# An antibody Fv against a viral glutaredoxin domain

The binder covers a patchwork of loops and helices on a glutaredoxin domain-containing protein from an unclassified Caudoviricetes virus. This surface mixes exposed hydrophobic side chains with polar groups and several lysines.

Target: MKALIYSKQLCNYCVKAKALLEERGVSFELVDCTFSTELTKEMMNRSGQKTFPQIFLDGVHIGGCDDLVALDQSGGLIAG

Starting design: VH: QVQLVQSGAEVKKPGASVKVSCKASGYTSTKYVFQWVRQAPGQGLEWMGEIYHYEDFTEYTENFKDRVTMTRDTSTSTVYMELSSLRSEDTAVYYCARLESNLKLNTVDFVWGQGTLVTVSS VL: DIQMTQSPSSLSASVGDRVTITCGASENVDNDLNWYQQKPGKAPKLLIYGASRLLDGVPSRFSGSGSGTDFTLTISSLQPEDFATYYCQNNFDFDYTFGQGTKVEIK

The predicted pose of the binder on its target:
Amino acid sequence: MKALIYSKQLCNYCVKAKALLEERGVSFELVDCTFSTELTKEMMNRSGQKTFPQIFLDGVHIGGCDDLVALDQSGGLIAG
Amino acid sequence: QVQLVQSGAEVKKPGASVKVSCKASGYTSTKYVFQWVRQAPGQGLEWMGEIYHYEDFTEYTENFKDRVTMTRDTSTSTVYMELSSLRSEDTAVYYCARLESNLKLNTVDFVWGQGTLVTVSS
Amino acid sequence: DIQMTQSPSSLSASVGDRVTITCGASENVDNDLNWYQQKPGKAPKLLIYGASRLLDGVPSRFSGSGSGTDFTLTISSLQPEDFATYYCQNNFDFDYTFGQGTKVEIK
Repeated sequence: MKALIYSKQLCNYCVKAKALLEERGVSFELVDCTFSTELTKEMMNRSGQKTFPQIFLDGVHIGGCDDLVALDQSGGLIAG
Repeated sequence: QVQLVQSGAEVKKPGASVKVSCKASGYTSTKYVFQWVRQAPGQGLEWMGEIYHYEDFTEYTENFKDRVTMTRDTSTSTVYMELSSLRSEDTAVYYCARLESNLKLNTVDFVWGQGTLVTVSS
Repeated sequence: DIQMTQSPSSLSASVGDRVTITCGASENVDNDLNWYQQKPGKAPKLLIYGASRLLDGVPSRFSGSGSGTDFTLTISSLQPEDFATYYCQNNFDFDYTFGQGTKVEIK
């Protein structure tokens, strides 16, 4: 399982989501949108959302931090 | 440790322009944003706009968009804020601030310049 | 622009008091709300981002709460060095408007 997380600086939910992925040993790529309107537009186009973070697991959009927590509580985050 | 050093105080007449510089010194990354914030005497903080380092992007608040221009010189690690058509209500301390992202370490590197007093008097 | 309204505009308190400052946003700003401290003649310092997350080095007596449109900064036991003006700032949707400030004076 590999995650892609769109994140920005000064984002509390972004820190929480990253910490959860680290705690579960989920491999992830972090996309820092702080300095890029292009990456922010990419995130918005792919997710249909304008809030941070936005998280993809194996290319499938699962949502933001709350959605990641819900998936974790159902046992859906698998290391590796 | 990054430090931001701004240009010195200025006295201007109404209708003139002012260009304030903000130079980053010390270790710097190429991935940061600069913001400009002003404060009139005895008043609160007013966000003016920002300029990205990674791409040619500026964002100005509505109140300033017709009078402000922010530029950069990456070879000298310097950003500039130019405010035109000055009025007496533009008398303020002008601050630059730099936000550098390090999301991998969850650290916030947010540094402010010392401020530049611009006085507009007739 | 999103308007940020702080209350009170000023307050006086004794060392050791619990101090509460509120910030209201004219529109939903989610959790994207910053708190700053500014001492006279100095640049502002960021204390809290994301409504509740303290920066490293900020004393634990500072805390933030709220979401949407209603936010609170709390100093649990006021210290002499906390004499300053405090500002909230919207950090949502590239509209980085500051509140008007709350001046905290030590009795």

Binder residues are marked HC (heavy chain) or LC (light chain), and unmarked residues belong to the target. Numbering is sequential along each chain, without an antibody scheme. All structures and effects described here are computed predictions, not measurements. Each variant is built on, and compared with, the best design so far.

## The light chain around Asn12 and Thr51

The first variant is LC R53F + F92T. LC Arg53 hydrogen-bonds to Asn12 and lies against it and Val15, while LC Phe92 covers Lys50 and Thr51. The pair is expected to hurt badly, and no reliable binding pose emerges. Losing either a hydrogen-bond donor or an aromatic surface could be responsible.

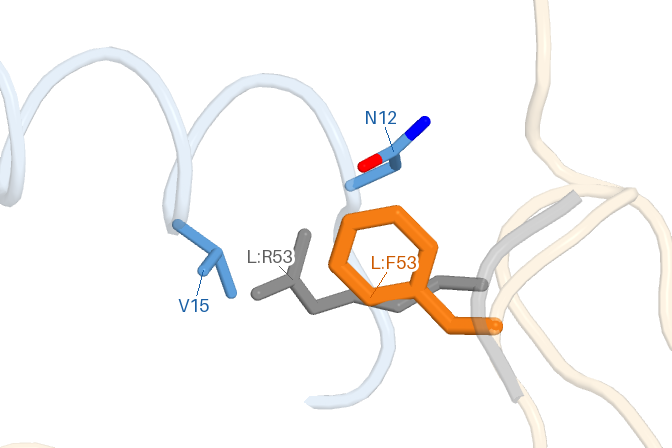
LC R53F beside Asn12 and Val15, with the old side chain gray, the new one orange and target residues blue. Throughout, dashed lines are the polar contacts of just the one model drawn; the description keeps to bonds found in a majority of the models.

In LC D30F + N34Q, both original residues are peripheral: LC Asp30 grazes Tyr13 and Thr51, and LC Asn34 grazes Leu10. This is expected to make little difference and is not kept. LC Phe30 rests on Thr51, with no evident gain, and LC Gln34 still only skims Leu10.

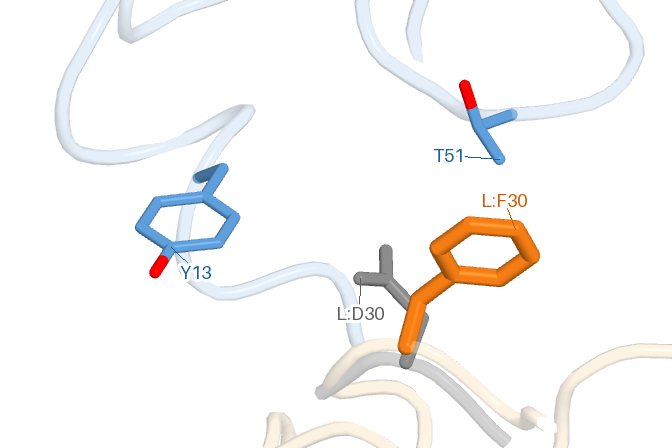
LC D30F with Tyr13 and Thr51.

## The heavy chain around Gln9 and Phe35

HC V33S + S101G shrinks two residues that lie against Phe35, of which HC Ser101 also hydrogen-bonds to Asp32. The variant is expected to help and becomes the best design so far. HC Ser33 still meets Phe35, while HC Gly101 gives up the serine's contacts and just brushes Gln9. HC Tyr52 gains a hydrogen bond to the Thr34 backbone, and HC Glu55 is no longer close to the like-charged Glu38. Smaller residues may let the loops settle better, though neither mutation can be credited alone.

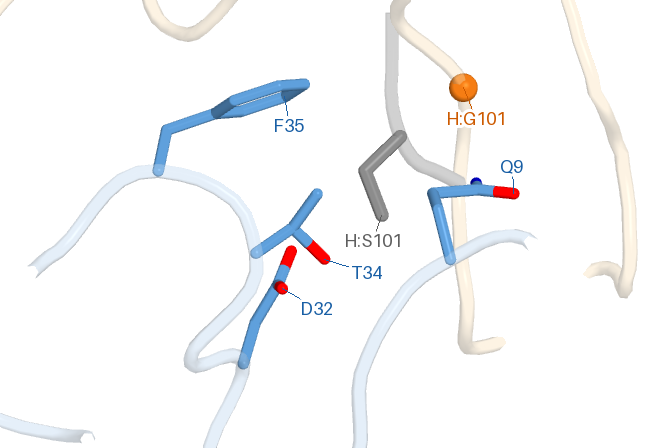
HC S101G among Gln9, Asp32, Thr34 and Phe35.

HC E100S replaces a glutamate in CDR-H3 that makes only glancing contact with Gln9 and Phe35. This is expected to help, and it is carried forward. The serine's contacts are just as faint, so they do not explain the gain. A small, neutral residue may simply fit the loop better.

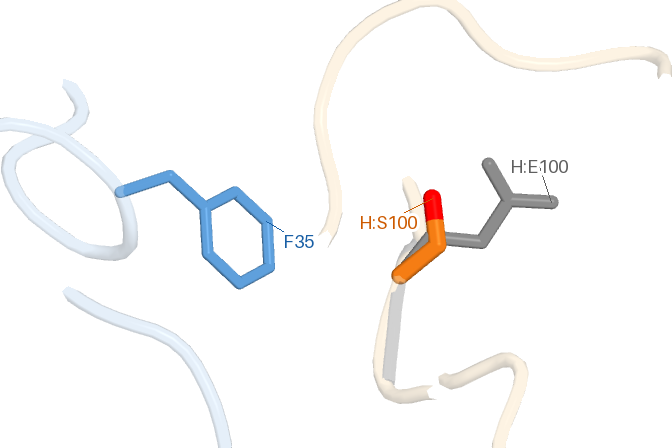
HC E100S near Phe35.

Next comes HC G101M + N106F, where HC Gly101 brushes Gln9 and HC Asn106 hydrogen-bonds to Lys18. Together the mutations are expected to hurt greatly. HC Met101 presses on Gln9, and HC Phe106 spreads over Cys14, Val15, Lys18 and Leu30. However, the bond to Lys18 goes, as do HC Leu103's packing on Gln9 and HC Thr107's backbone hydrogen bond to it. The added bulk seems to disturb CDR-H3.

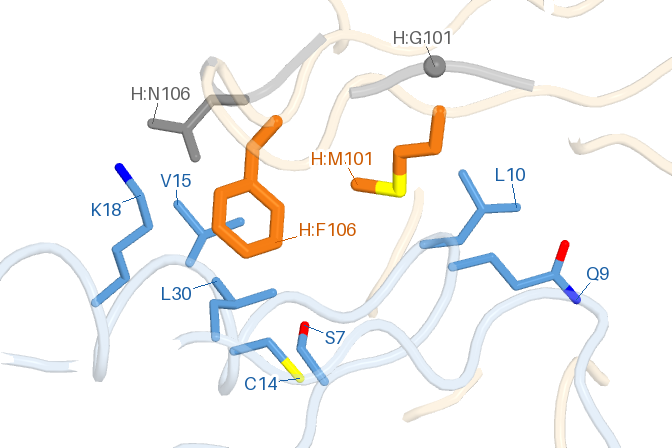
HC G101M + N106F with Gln9, Cys14, Val15, Lys18 and Leu30.

HC S33Q + E55A alters the serine against Phe35 and a glutamate that lies along Ser36 and Thr37, hydrogen-bonding to Thr37 and to the backbone of Thr37 and Glu38. The change is expected to hurt. HC Gln33 keeps Phe35 and HC Tyr54 now engages it too, but HC Ala55 makes no lasting contact. The lost hydrogen bonds are a plausible cause, since a carboxylate is a good acceptor for backbone NH groups at the start of a helix.

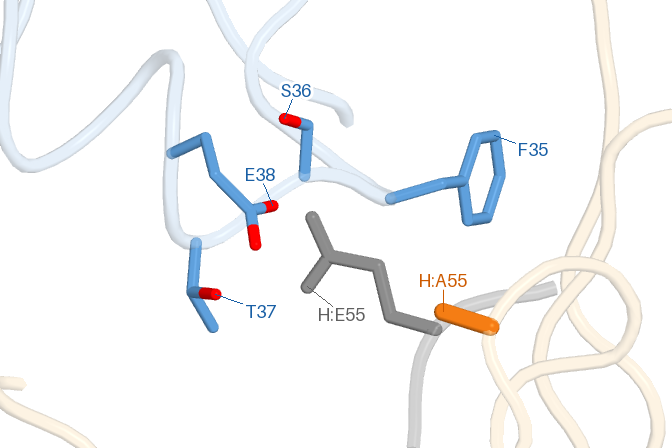
HC E55A beside Phe35, Ser36, Thr37 and Glu38.

In HC S100N + N106R, the serine skims Gln9 and Phe35, and the asparagine is again the partner of Lys18. This variant is expected to hurt severely and yields no dependable pose. Arginine could be repelled by Lys18, and asparagine at HC 100 could crowd the loop.

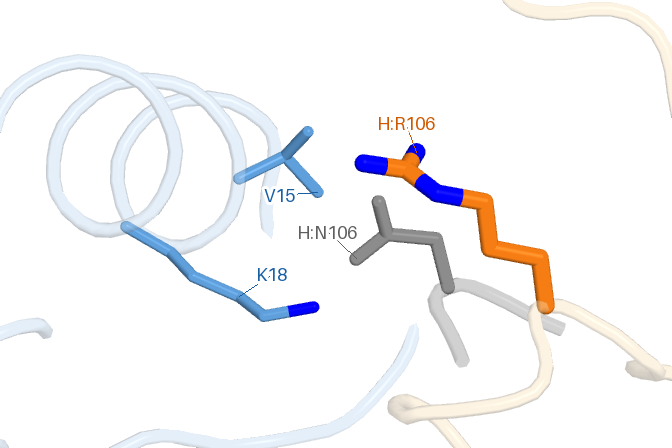
HC N106R with Val15 and Lys18.

HC G101Y changes only the glycine that brushes Gln9. It is expected to hurt. The tyrosine packs against Gln9 and Leu10, and some contacts appear elsewhere, yet HC Leu103 and HC Thr107 lose their hold on Gln9, just as in the methionine variant. This repeated pattern suggests that a large residue here displaces its neighbours.

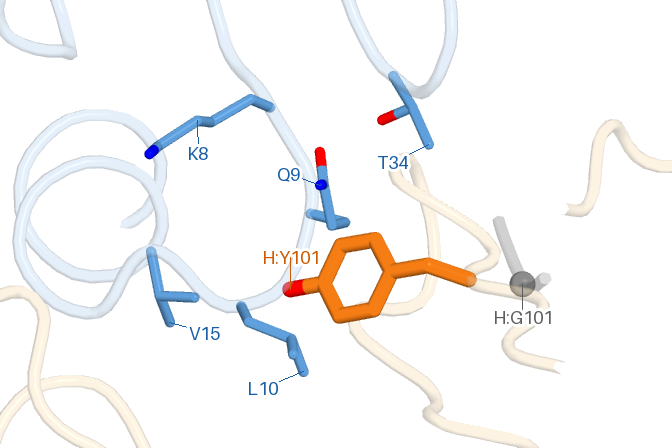
HC G101Y among Lys8, Gln9, Leu10, Val15 and Thr34.

## Hydrophobic contacts from Leu10 to Thr37

LC D30K + Y49G reverses a charge at the fringe of Thr51 and removes a framework tyrosine that covers Leu10 and Cys11. The combination is expected to hurt badly, with no trustworthy pose. Glycine cannot replace the ring's packing, and a new lysine may suit this lysine-bearing surface poorly.

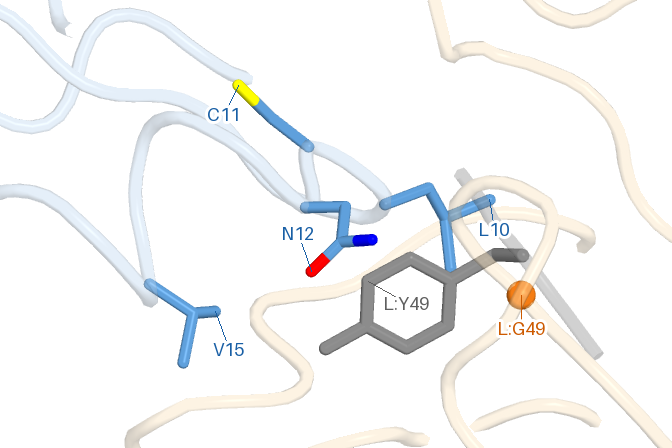
LC Y49G, laid onto the earlier design's pose, with Leu10, Cys11, Asn12 and Val15.

HC L103R + V108E puts charges at two hydrophobic positions. HC Leu103 nestles among Ser7, Lys8, Gln9, Leu30 and Asp32, while HC Val108 rests on Leu10. Again the mutations are expected to hurt greatly, and the complex cannot be modelled with confidence. Burying charges in place of aliphatic groups is probably costly.

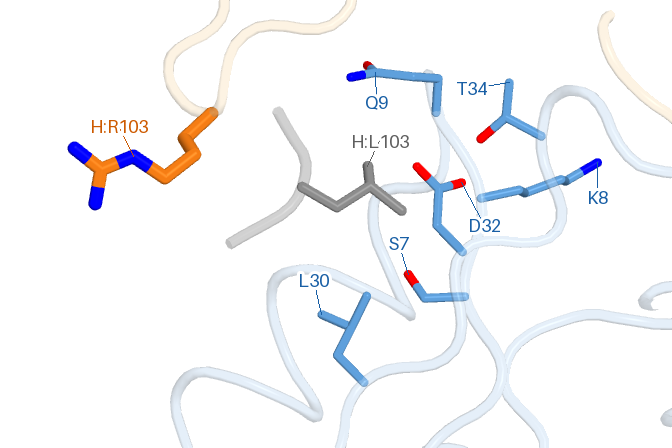
HC L103R, laid onto the earlier design's pose, among Ser7, Lys8, Gln9, Leu30, Asp32 and Thr34.

HC F57T + S100L replaces the ring lying on Thr37 and the serine skimming Gln9 and Phe35. This is expected to hurt considerably. HC Thr57 has no stable contact, and HC Leu100 only grazes Gln9. HC Glu55 loses its packing and a hydrogen bond at Thr37, and HC Leu99 leaves Leu10. Either mutation might cause this wider shift.

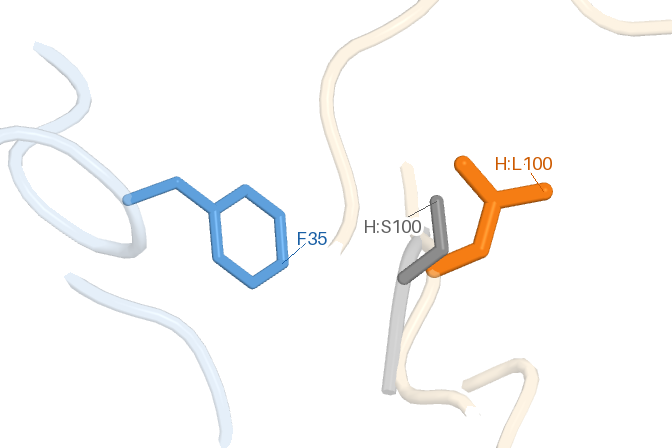
HC S100L near Phe35.

## The lysines and their surroundings

In HC Y32H + LC D93L, the tyrosine hardly reaches Phe35, and the aspartate forms a salt bridge with Lys50. The variant is expected to help, and both mutations are kept. HC His32 remains marginal, while LC Leu93 lies against Lys50. HC Tyr52 now meets Ser36, LC Asp30 packs on Thr51, and the LC Asn91 backbone hydrogen-bonds to Lys8. Lysine's long aliphatic stem can suit a leucine, and exposed salt bridges often contribute little, but the two mutations are not separated here.

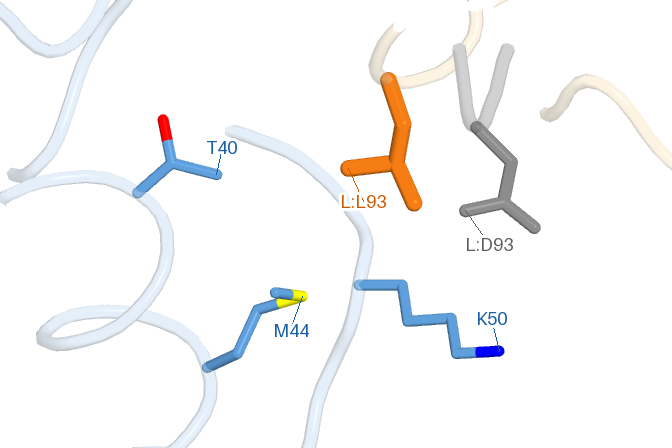
LC D93L with Thr40, Met44 and Lys50, the old binder laid onto the new pose.

HC F57A strips away the ring on Thr37. It is expected to have little effect and is not adopted. The alanine makes no lasting contact and HC Glu55 loses some of its own, but HC Tyr52 and HC Glu59 now pack on Thr37, apparently compensating. Losing the ring therefore seems insufficient to explain the earlier HC F57T + S100L result.

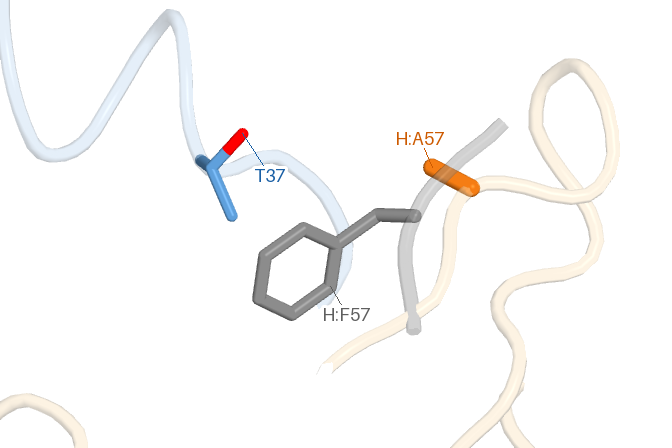
HC F57A beside Thr37.

HC L103V + LC D32Y shortens the leucine in the pocket between Ser7 and Asp32 and removes a salt bridge to Lys8. The pair is expected to hurt severely. HC Val103 no longer reaches Ser7, and LC Tyr32 instead hydrogen-bonds to the Phe52 backbone. The bonds from LC Asn91 to Lys8 and HC Asn106 to Lys18 also vanish. Looser packing and the lost charge pairing may both contribute.

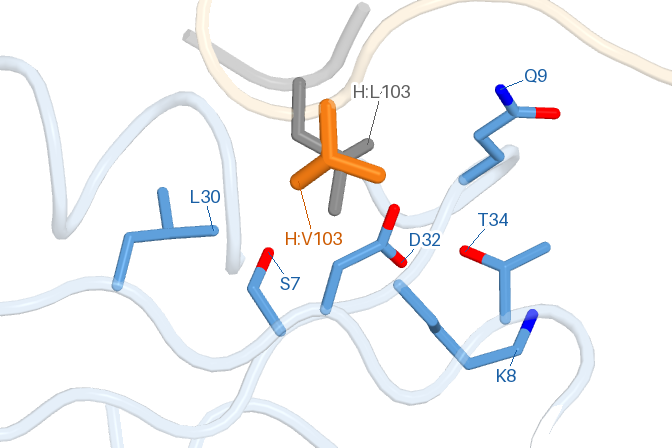
HC L103V among Ser7, Lys8, Gln9, Leu30, Asp32 and Thr34.

LC N34M + L93H changes the asparagine grazing Leu10 and the leucine against Lys50. This is expected to hurt. LC Met34 packs on Leu10, and LC His93 keeps contact with Lys50 while hydrogen-bonding to its backbone. However, the recently gained contacts with Ser36, Thr51 and Lys8 disappear, suggesting that the local gains come with a poorer overall fit.

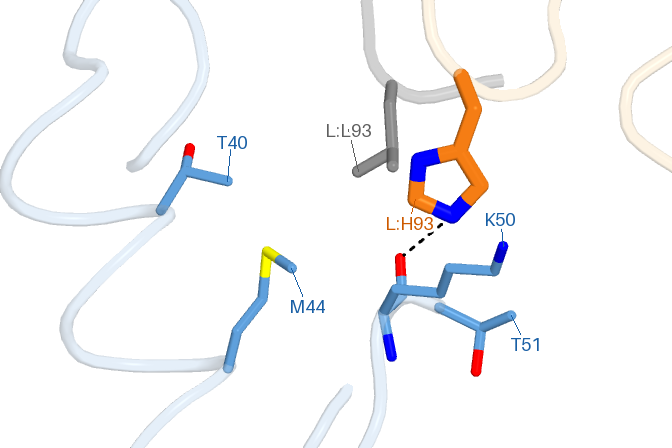
LC L93H with Thr40, Met44, Lys50 and Thr51.

## What this surface wants

The best design overall carries HC Y32H + V33S + E100S + S101G and LC D93L. It is predicted to be far better than the start, with a confidently modelled interface.

Final design: VH: QVQLVQSGAEVKKPGASVKVSCKASGYTSTKHSFQWVRQAPGQGLEWMGEIYHYEDFTEYTENFKDRVTMTRDTSTSTVYMELSSLRSEDTAVYYCARLSGNLKLNTVDFVWGQGTLVTVSS VL: DIQMTQSPSSLSASVGDRVTITCGASENVDNDLNWYQQKPGKAPKLLIYGASRLLDGVPSRFSGSGSGTDFTLTISSLQPEDFATYYCQNNFLFDYTFGQGTKVEIK

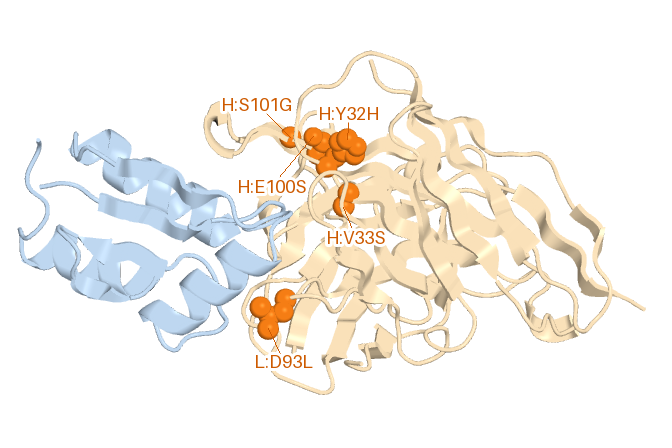
The final complex, with the target pale blue, the binder pale orange and side chains that differ from the start as orange spheres.

The predictions favor hydrophobic residues at the main packing sites: HC Leu103 in its pocket, HC Leu99 and HC Val108 on Leu10, and LC Tyr49 across Leu10 and Cys11. They favor polar partners alongside these: HC Glu55 at Thr37, HC Asn106 at Lys18, LC Asp32 at Lys8 and LC Arg53 at Asn12. Near Lys50 and Thr51, the preferred design uses nonpolar LC Leu93 and LC Phe92. Most of these preferences are inferred from contacts and paired mutations, so they remain tentative.

The clearest single-mutation evidence favors small residues within CDR-H3, serine at HC 100 and glycine at HC 101, while the ring at HC 57 appears dispensable. The predictions argue against charges at the hydrophobic sites, and against bulk that adds contacts at the expense of the loop's hydrogen bonds to Gln9 and Lys18.